Sixteen-Position Walk Along a Minibinder: Redesigning Two Helices Against an EthD Family Reductase

The target is a bacterial EthD family reductase, and its sequence is: MAKVIFVLHRRPELTAEQANEHWSSEGHLSRVGKLPGLVRFVQNHVLSAPGEPVCDGVGELYFESDEAMKRALGSPEMAAAVESAQGFLDMEKTGLVIVAEKTAIDRG
The starting minibinder, our first running best, is: NDEDVTNEEVEEEAEEKFEELKELLESEKAEEYKEKYGSEIVDFLFDILENFKEQFPELKDASAKTKRRYVRGIYNFILYQILKIINQ

In silico complex, binder last:
């Protein structure tokens, strides 16, 4: 199972509430849900932070394999998801991180 | 006039943009980055670009206008990641 993380930064003209509304919208989720080989999409919403938050949210996308992830990120469905995201994200500031997830401790 | 764009014009724009991104990923700056930090993210972005080039012709049911929006969106997405690599 492969994972990519997007570290979200909203467009400067939006409030955090406005950006979260778009991010959680059925329109955006339906586009993300069409990504081929997508197993799970987890949205981490910022509840609070000391001072200014380092980001507006964290999106985690899980794929069946590294090859499925690369194929999905280069897919027409990804282009549609990017078009949707451009409406509420600062695409230059929004971060991309490819990770190897390891559950170091699991107490349930 | 965006409504008058043709498929041929979009395909030409796509080819030019994809070649630009490929050249950046193969640039001296990208090679310096790989020497310092490893090749993983550069190879990953190259693979994404190649996968999109392969899949783009399969959008035959989409309008030329839609295809152009997709090309420009993916171009900007990949370009922003490349700029973080080459501008460090």
């Amino acid at each position: 199972m492969a994972k990519v993380i997007f570290v979200l930064h909203r467009r400067p003209e939006l409030t955090a509430e406005q950006a979260n509304e778009h991010w959680s919208s059925e329109g955006h989720l339906s586009r993300v849900g069409k990504l081929p080989g997508l197993v799970r999409f987890v949205q981490n919403h910022v509840l609070s932070a000391p001072g200014e938050p380092v980001c507006d949210g964290v999106g985690e996308l899980y794929f069946e394999s590294d090859e499925a992830m690369k194929r999905a990120l280069g897919s027409p469905e990804m282009a549609a998801a990017v078009e949707s995201a451009q409406g509420f994200l600062d695409m230059e500031k929004t971060g991309l991180v490819i990770v190897a997830e390891k559950t170091a401790i699991d107490r349930g | 006039n965006d409504e008058d764009v043709t498929n041929e014009e979009v395909e030409e724009e796509a080819e030019e943009k994809f070649e630009e991104l490929k050249e950046l990923l193969e640039s001296e700056k990208a090679e310096e980055y790989k020497e310092k930090y490893g090749s993983e993210i550069v190879d990953f972005l190259f693979d994404i670009l190649e996968n999109f080039k392969e899949q783009f012709p399969e959008l035959k049911d989409a309008s030329a206008k839609t295809k152009r929006r997709y090309v420009r969106g993916i171009y900007n997405f990949i370009l922003y990641q490349i700029l973080k690599i080459i501008n460090q």
Nothing here was measured: the structures are predictions, and each effect on binding is a computed judgment, read from how a structure prediction model rated the interface.

1. The first mutation was I48H, in the binder's third helix. Ile48 had rested its greasy side chain against Leu73 of the target. The swap was strongly disfavored by the calculation, so the starting design remained the running best. The model offered no trustworthy placement for His48, so there were no new contacts to read. A likely reason is polarity: histidine is a poor replacement for a purely greasy side chain facing a leucine.

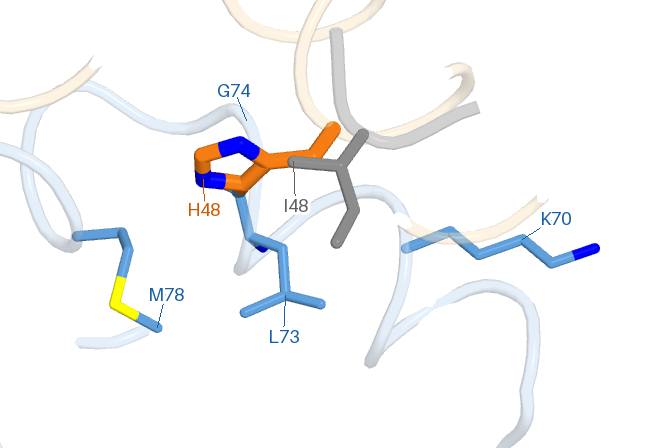
I48H in close-up, with the old side chain in gray, the new one in orange, and target residues Lys70, Leu73, Gly74 and Met78 in blue. Only one of the repeated predictions is pictured each time, with dashes for its possible hydrogen bonds; the text counts only contacts that most of the models share.

2. Next came Q55M, further along the same helix. The side chain of Gln55 had hydrogen-bonded to the backbone of target Arg71 and Gly74, and had also lain against Ser75 and Pro76. Binding was predicted to diminish, and the running best stood. Met55 kept only the contact with Pro76, although binder Phe77 picked up target Leu96. Methionine's side chain cannot make those hydrogen bonds, which probably explains the drop.

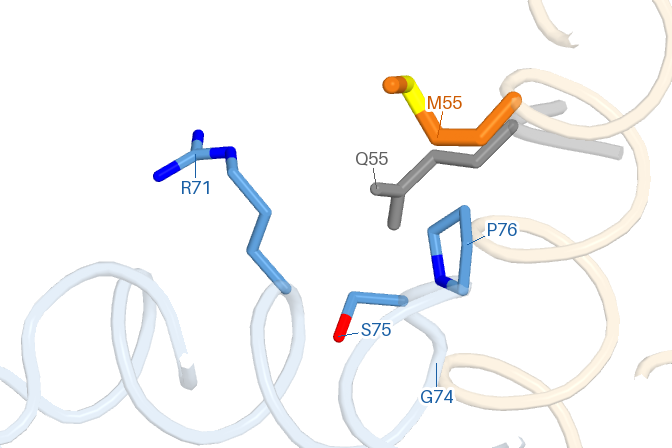
Q55M in close-up, with target residues Arg71, Gly74, Ser75 and Pro76.

3. Round three tested N51D, also in helix 3. Asn51 had used its side chain to hydrogen-bond to the backbone of target Lys70, and it touched Arg71. This one came out about level, and the running best was kept. Asp51 made only faint contact with Lys70, Arg71 and Gly74, while binder Phe77 gained Val82 and Leu96. Perhaps a negative charge near two positively charged target residues made up for the lost hydrogen bond.

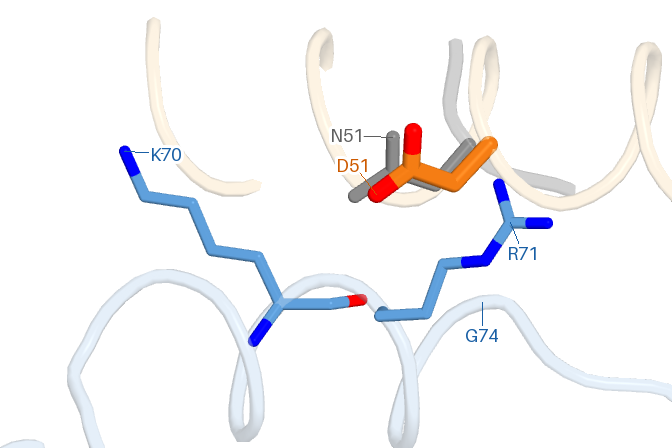
N51D in close-up, with target residues Lys70, Arg71 and Gly74.

4. We then moved to the fourth helix for Q81M. Gln81 had been in contact with target Leu96. The calculation ranked the variant far worse, so the running best did not change. Oddly, Met81 still touched Leu96. The visible losses were elsewhere: binder Phe52 gave up its backbone hydrogen bond with Gly74 and its contact with Ser75, and Gln55 lost its hydrogen bond to the backbone of Gly74. Why a change at 81 should do that, the contacts don't say.

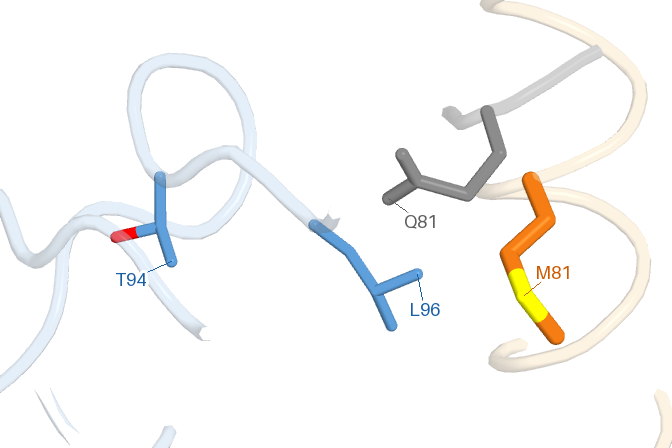
Q81M in close-up, with target residues Thr94 and Leu96.

5. Round five paired R69Y + Q81D, both in helix 4. Arg69 had formed a salt bridge with target Glu83, and Gln81 had touched Leu96. The pair was computed to be very unfavorable, and the running best held. The whole binder shifted. Tyr69 hydrogen-bonded through its side chain to the backbone of Ala80 and touched Ala80 and Glu83, while Asp81 scarcely met Leu96. Losing the positive charge opposite Glu83 may have hurt, but the two mutations can't be separated.

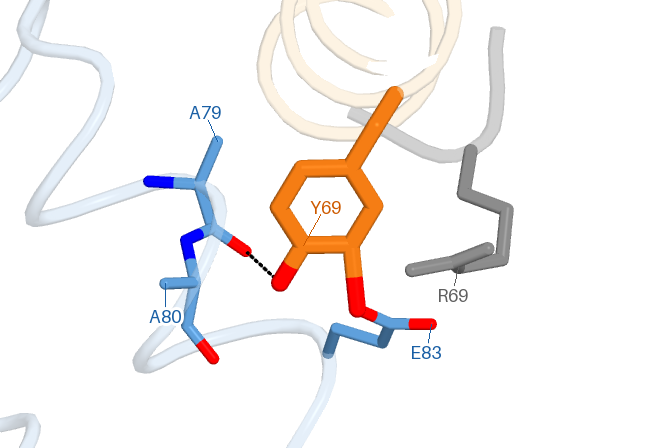
R69Y in close-up, with target residues Ala79, Ala80 and Glu83.

6. The next pair was F44R + Q55N, in helix 3. Phe44 had covered target Met69, Lys70, Leu73 and Ile98, and Gln55 had the hydrogen bonds and contacts described in round two. This variant also ranked far worse, and we kept the running best. Neither new side chain could be placed reliably. One plausible factor is that Arg44 put a positive charge where an aromatic ring had sat, close to the target's own Lys70. How much Asn55 contributed is unknown.

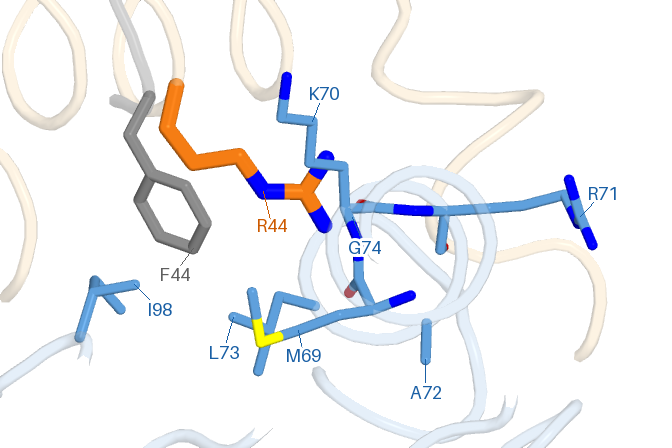
F44R laid onto the earlier design's pose, with target residues Met69, Lys70, Arg71, Ala72, Leu73, Gly74 and Ile98.

7. Then came G73N + F77W, in helix 4. Gly73 had only brushed target Val82 and Gln86, whereas Phe77 had sat against Phe6 and Met78. The calculation came down heavily against the pair, leaving the running best in place. Again the model gave no dependable pose. Tryptophan is larger than phenylalanine and asparagine larger than glycine, so crowding is a fair guess, though not one the contacts can confirm.

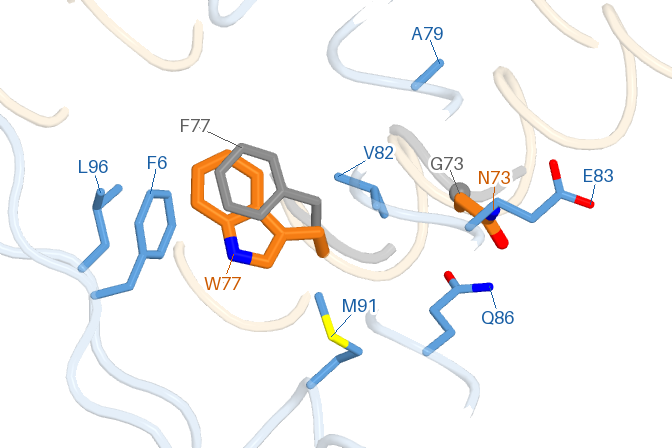
G73N + F77W laid onto the earlier design's pose, with target residues Phe6, Ala79, Val82, Glu83, Gln86, Met91 and Leu96.

8. Phe77 was changed again in I41V + F77S. Ile41, in helix 3, had made slight contact with target Ile98; Phe77 still sat against Phe6 and Met78. Predicted binding fell sharply, and the running best survived. No reliable placement emerged for either residue. Serine is small and polar, so it would leave much of the greasy surface around Phe6 and Met78 uncovered. That is the likelier culprit, but I41V was never tried alone.

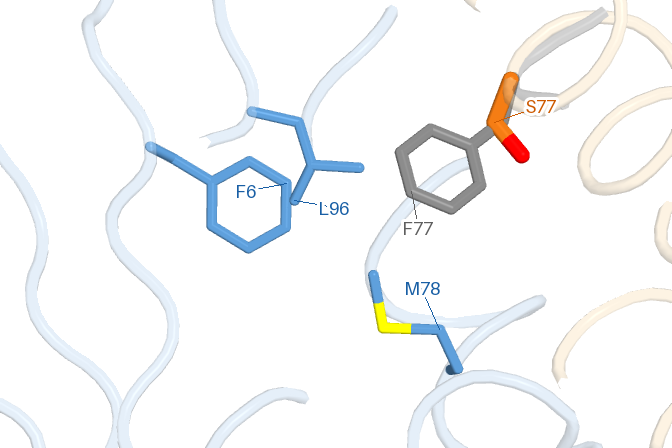
F77S laid onto the earlier design's pose, with target residues Phe6, Met78 and Leu96.

9. Round nine was a single mutation, Y70F, in helix 4. Tyr70 had rested on target Ala79 and Ala80. The variant was predicted to boost binding, and it became the new running best. Phe70 now lay against Ser75 and Pro76. Asn51 exchanged its hydrogen bond to the Lys70 backbone for side-chain contact with Lys70, Phe52 lost its hydrogen bond with Gly74, and Phe77 gained Leu73. Dropping a polar hydroxyl from a mostly greasy patch may be what helped.

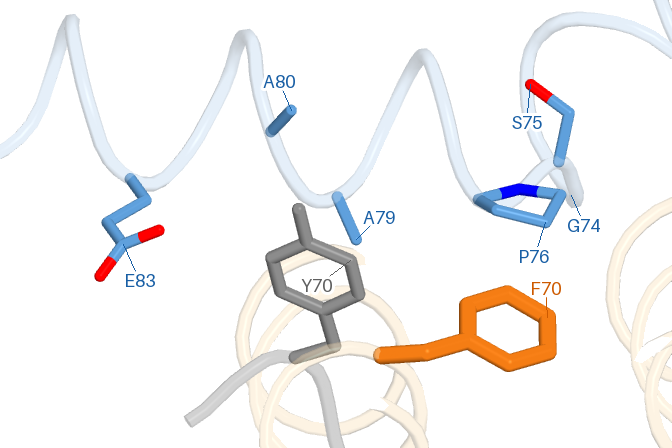
Y70F in close-up, with target residues Gly74, Ser75, Pro76, Ala79, Ala80 and Glu83.

10. Working from that design, we tried F70H. Phe70 was the residue just installed, touching target Ser75 and Pro76. The result was much worse, so the Phe70 design stayed the running best. His70 went back to Ala79 and Ala80, and the hydrogen bonds from Asn51 to the Lys70 backbone and between Phe52 and Gly74 returned. Those contacts evidently did not rescue it. Histidine is aromatic but more polar than phenylalanine, which may be the problem.

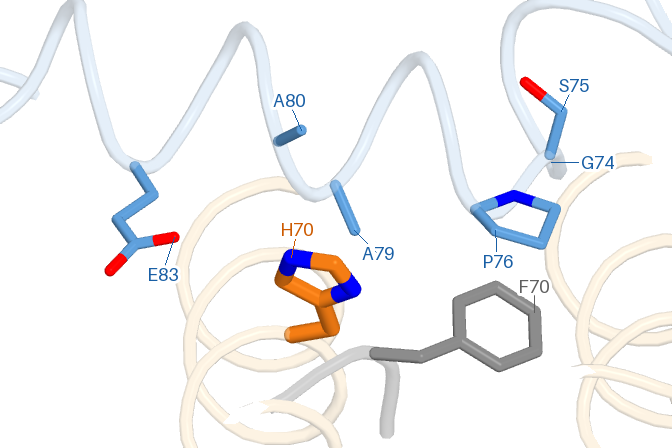
F70H in close-up, with target residues Gly74, Ser75, Pro76, Ala79, Ala80 and Glu83.

11. Next we combined I48V + G73I. Ile48 had touched target Leu73, and Gly73 had barely reached Ala79 and Val82. The pair ranked better and was carried forward as the new running best. Val48 met both Lys70 and Leu73, Ile73 covered Ala79, Val82 and Glu83, and the side chain of binder Lys84 gained a hydrogen bond to the Glu92 backbone. The added greasy surface at 73 is an attractive explanation, but the round can't divide the credit.

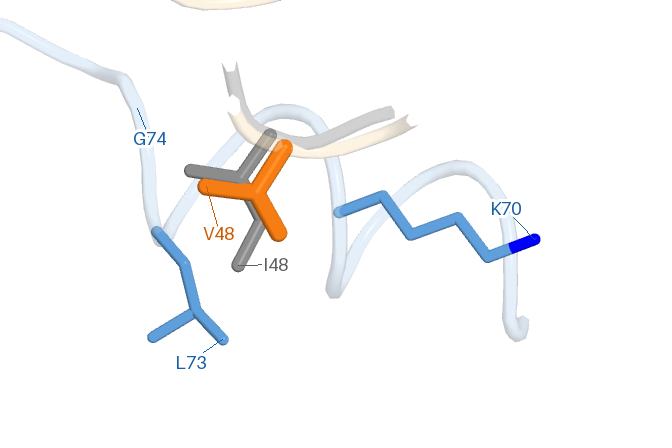
I48V in close-up, with target residues Lys70, Leu73 and Gly74.

12. F52Y + Y80F followed. Phe52, in helix 3, now only grazed target Gly74, while Tyr80, in helix 4, lay against Met91 and Glu92. The pair was disfavored by the calculation, and the running best was retained. Tyr52 regained a backbone hydrogen bond with Gly74 and touched Ser75, and Phe80 kept both of Tyr80's contacts. Meanwhile Phe70 moved off Ser75 toward Ala79 and Ala80, and Phe77 lost Leu73. The contacts don't settle which mutation was to blame.

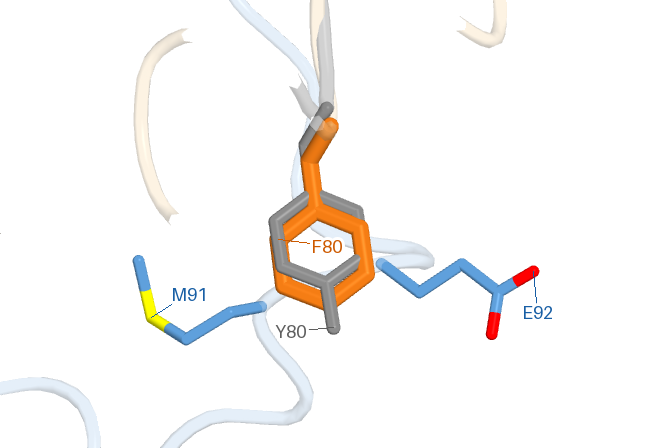
Y80F in close-up, with target residues Met91 and Glu92.

13. In helix 4 we tested R69P + I73L. Arg69 held its salt bridge with target Glu83, and Ile73 covered Ala79, Val82 and Glu83. The outcome was far worse, with no change to the running best. Pro69 touched Met91, and Leu73 of the binder turned to Phe6 and Leu96. Gln55 also lost its hydrogen bond to the Gly74 backbone. Removing the charge that paired with Glu83 probably contributed, though I73L shares the suspicion.

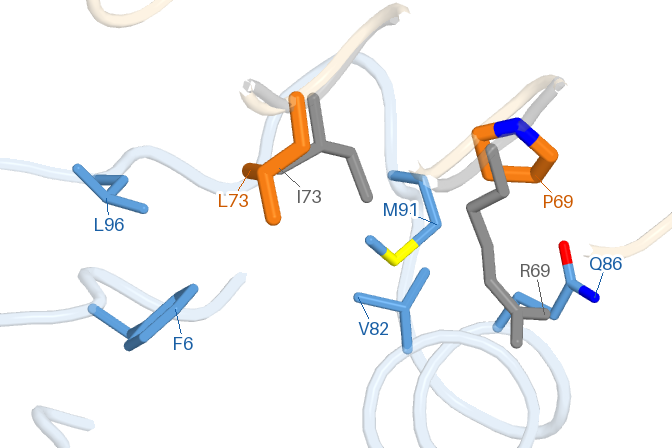
R69P + I73L, with the old binder laid onto the new pose and target residues Phe6, Val82, Gln86, Met91 and Leu96.

14. Position 73 came up alone in I73F. Ile73 still covered target Ala79, Val82 and Glu83. Phenylalanine there was computed to be strongly unfavorable, and the running best stood. Phe73 kept only Ala79, and neighboring Phe77 lost its contact with Met78. The bulkier ring may simply be too large for the space.

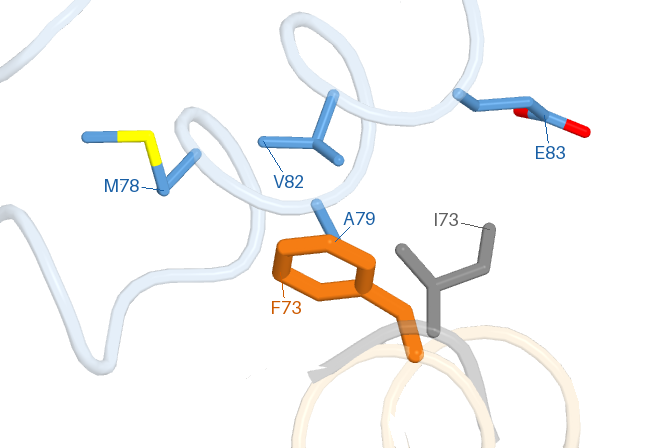
I73F in close-up, with target residues Met78, Ala79, Val82 and Glu83.

15. V48Q returned to helix 3. Val48 had been touching target Lys70 and Leu73. This round, too, ranked far worse, and Val48 stayed in the running best. Gln48 did gain a side-chain hydrogen bond to the Leu73 backbone and still touched Leu73, but it lost Lys70, and Lys84 lost its hydrogen bond to the Glu92 backbone. The likely lesson is that one new hydrogen bond did not repay a polar side chain in a greasy spot.

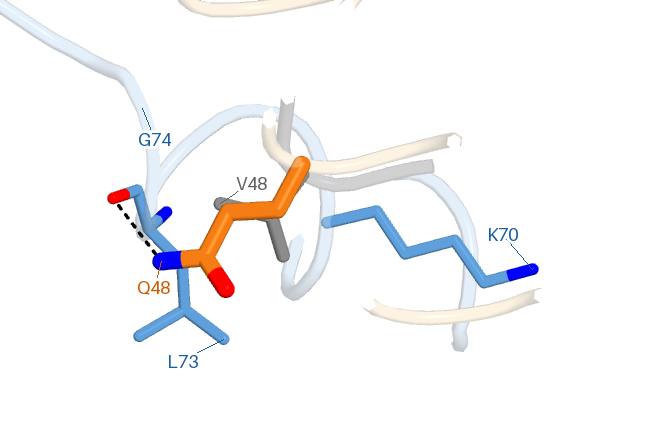
V48Q in close-up, with target residues Lys70, Leu73 and Gly74.

16. F52Q replaced a residue that had only grazed target Gly74. It was predicted to diminish binding, so the running best was unchanged. Gln52 actually touched Gly74 more fully, and binder Phe56 gained Pro76. Against that, Gln55 lost its hydrogen bond to the Gly74 backbone, and Phe70 traded Ser75 for Ala79. Swapping a greasy ring for a polar chain may matter here, but the contacts give no clear verdict.

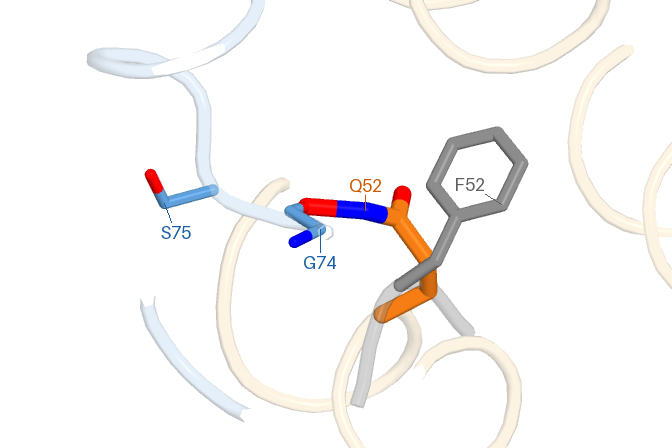
F52Q in close-up, with target residues Gly74 and Ser75.

The overall best was therefore the round-eleven design, carrying Y70F + I48V + G73I, and it was computed to be far better than the start: NDEDVTNEEVEEEAEEKFEELKELLESEKAEEYKEKYGSEIVDFLFDVLENFKEQFPELKDASAKTKRRFVRIIYNFILYQILKIINQ

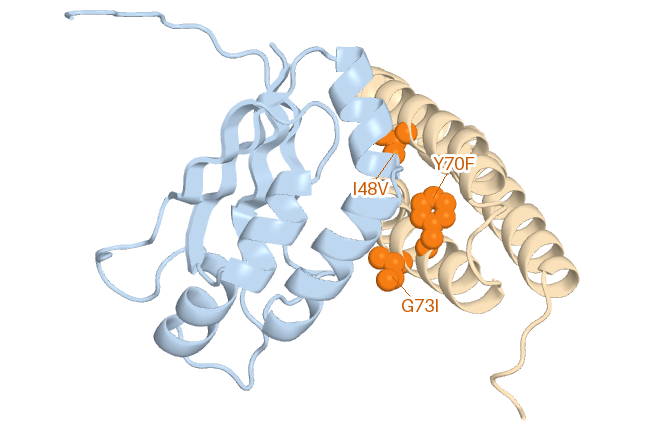
The whole final complex, with the target in pale blue, the binder in pale orange, and the side chains that differ from the start as orange spheres.

So what does this target want, as far as the predictions go? They favored two binder helices with a greasy core and a few well-placed polar groups. Position 48 wanted a compact greasy side chain: isoleucine and valine served, while histidine and glutamine fared badly. Position 70 wanted phenylalanine, ahead of tyrosine and far ahead of histidine. At 73, isoleucine sat in the best design and phenylalanine was clearly disfavored; leucine and asparagine also appeared in losing pairs, so their own effects are uncertain. Phe44 and Phe77 covered much of the greasy surface, and every design that replaced either one did far worse, though always with a second mutation present.

Among the polar positions, Gln55 was worth keeping for its hydrogen bonds to the backbone of target Arg71 and Gly74. Arg69 paired with Glu83, and both designs that lost it fell sharply, again in company. Gln81 did not tolerate methionine, for reasons the contacts leave open. Position 51 was forgiving, with asparagine and aspartate about equal when compared in the starting design. Asp47, which formed a salt bridge with target Lys70, and Lys84, which hydrogen-bonded to the backbone of Glu92 and Thr94, were never varied, so their value is inferred from contacts alone.

What to avoid, on these predictions, is a polar side chain at 48 or 70, or a bulky ring at 73. And don't judge a mutation by its new contacts alone: several rounds gained some and still ranked worse.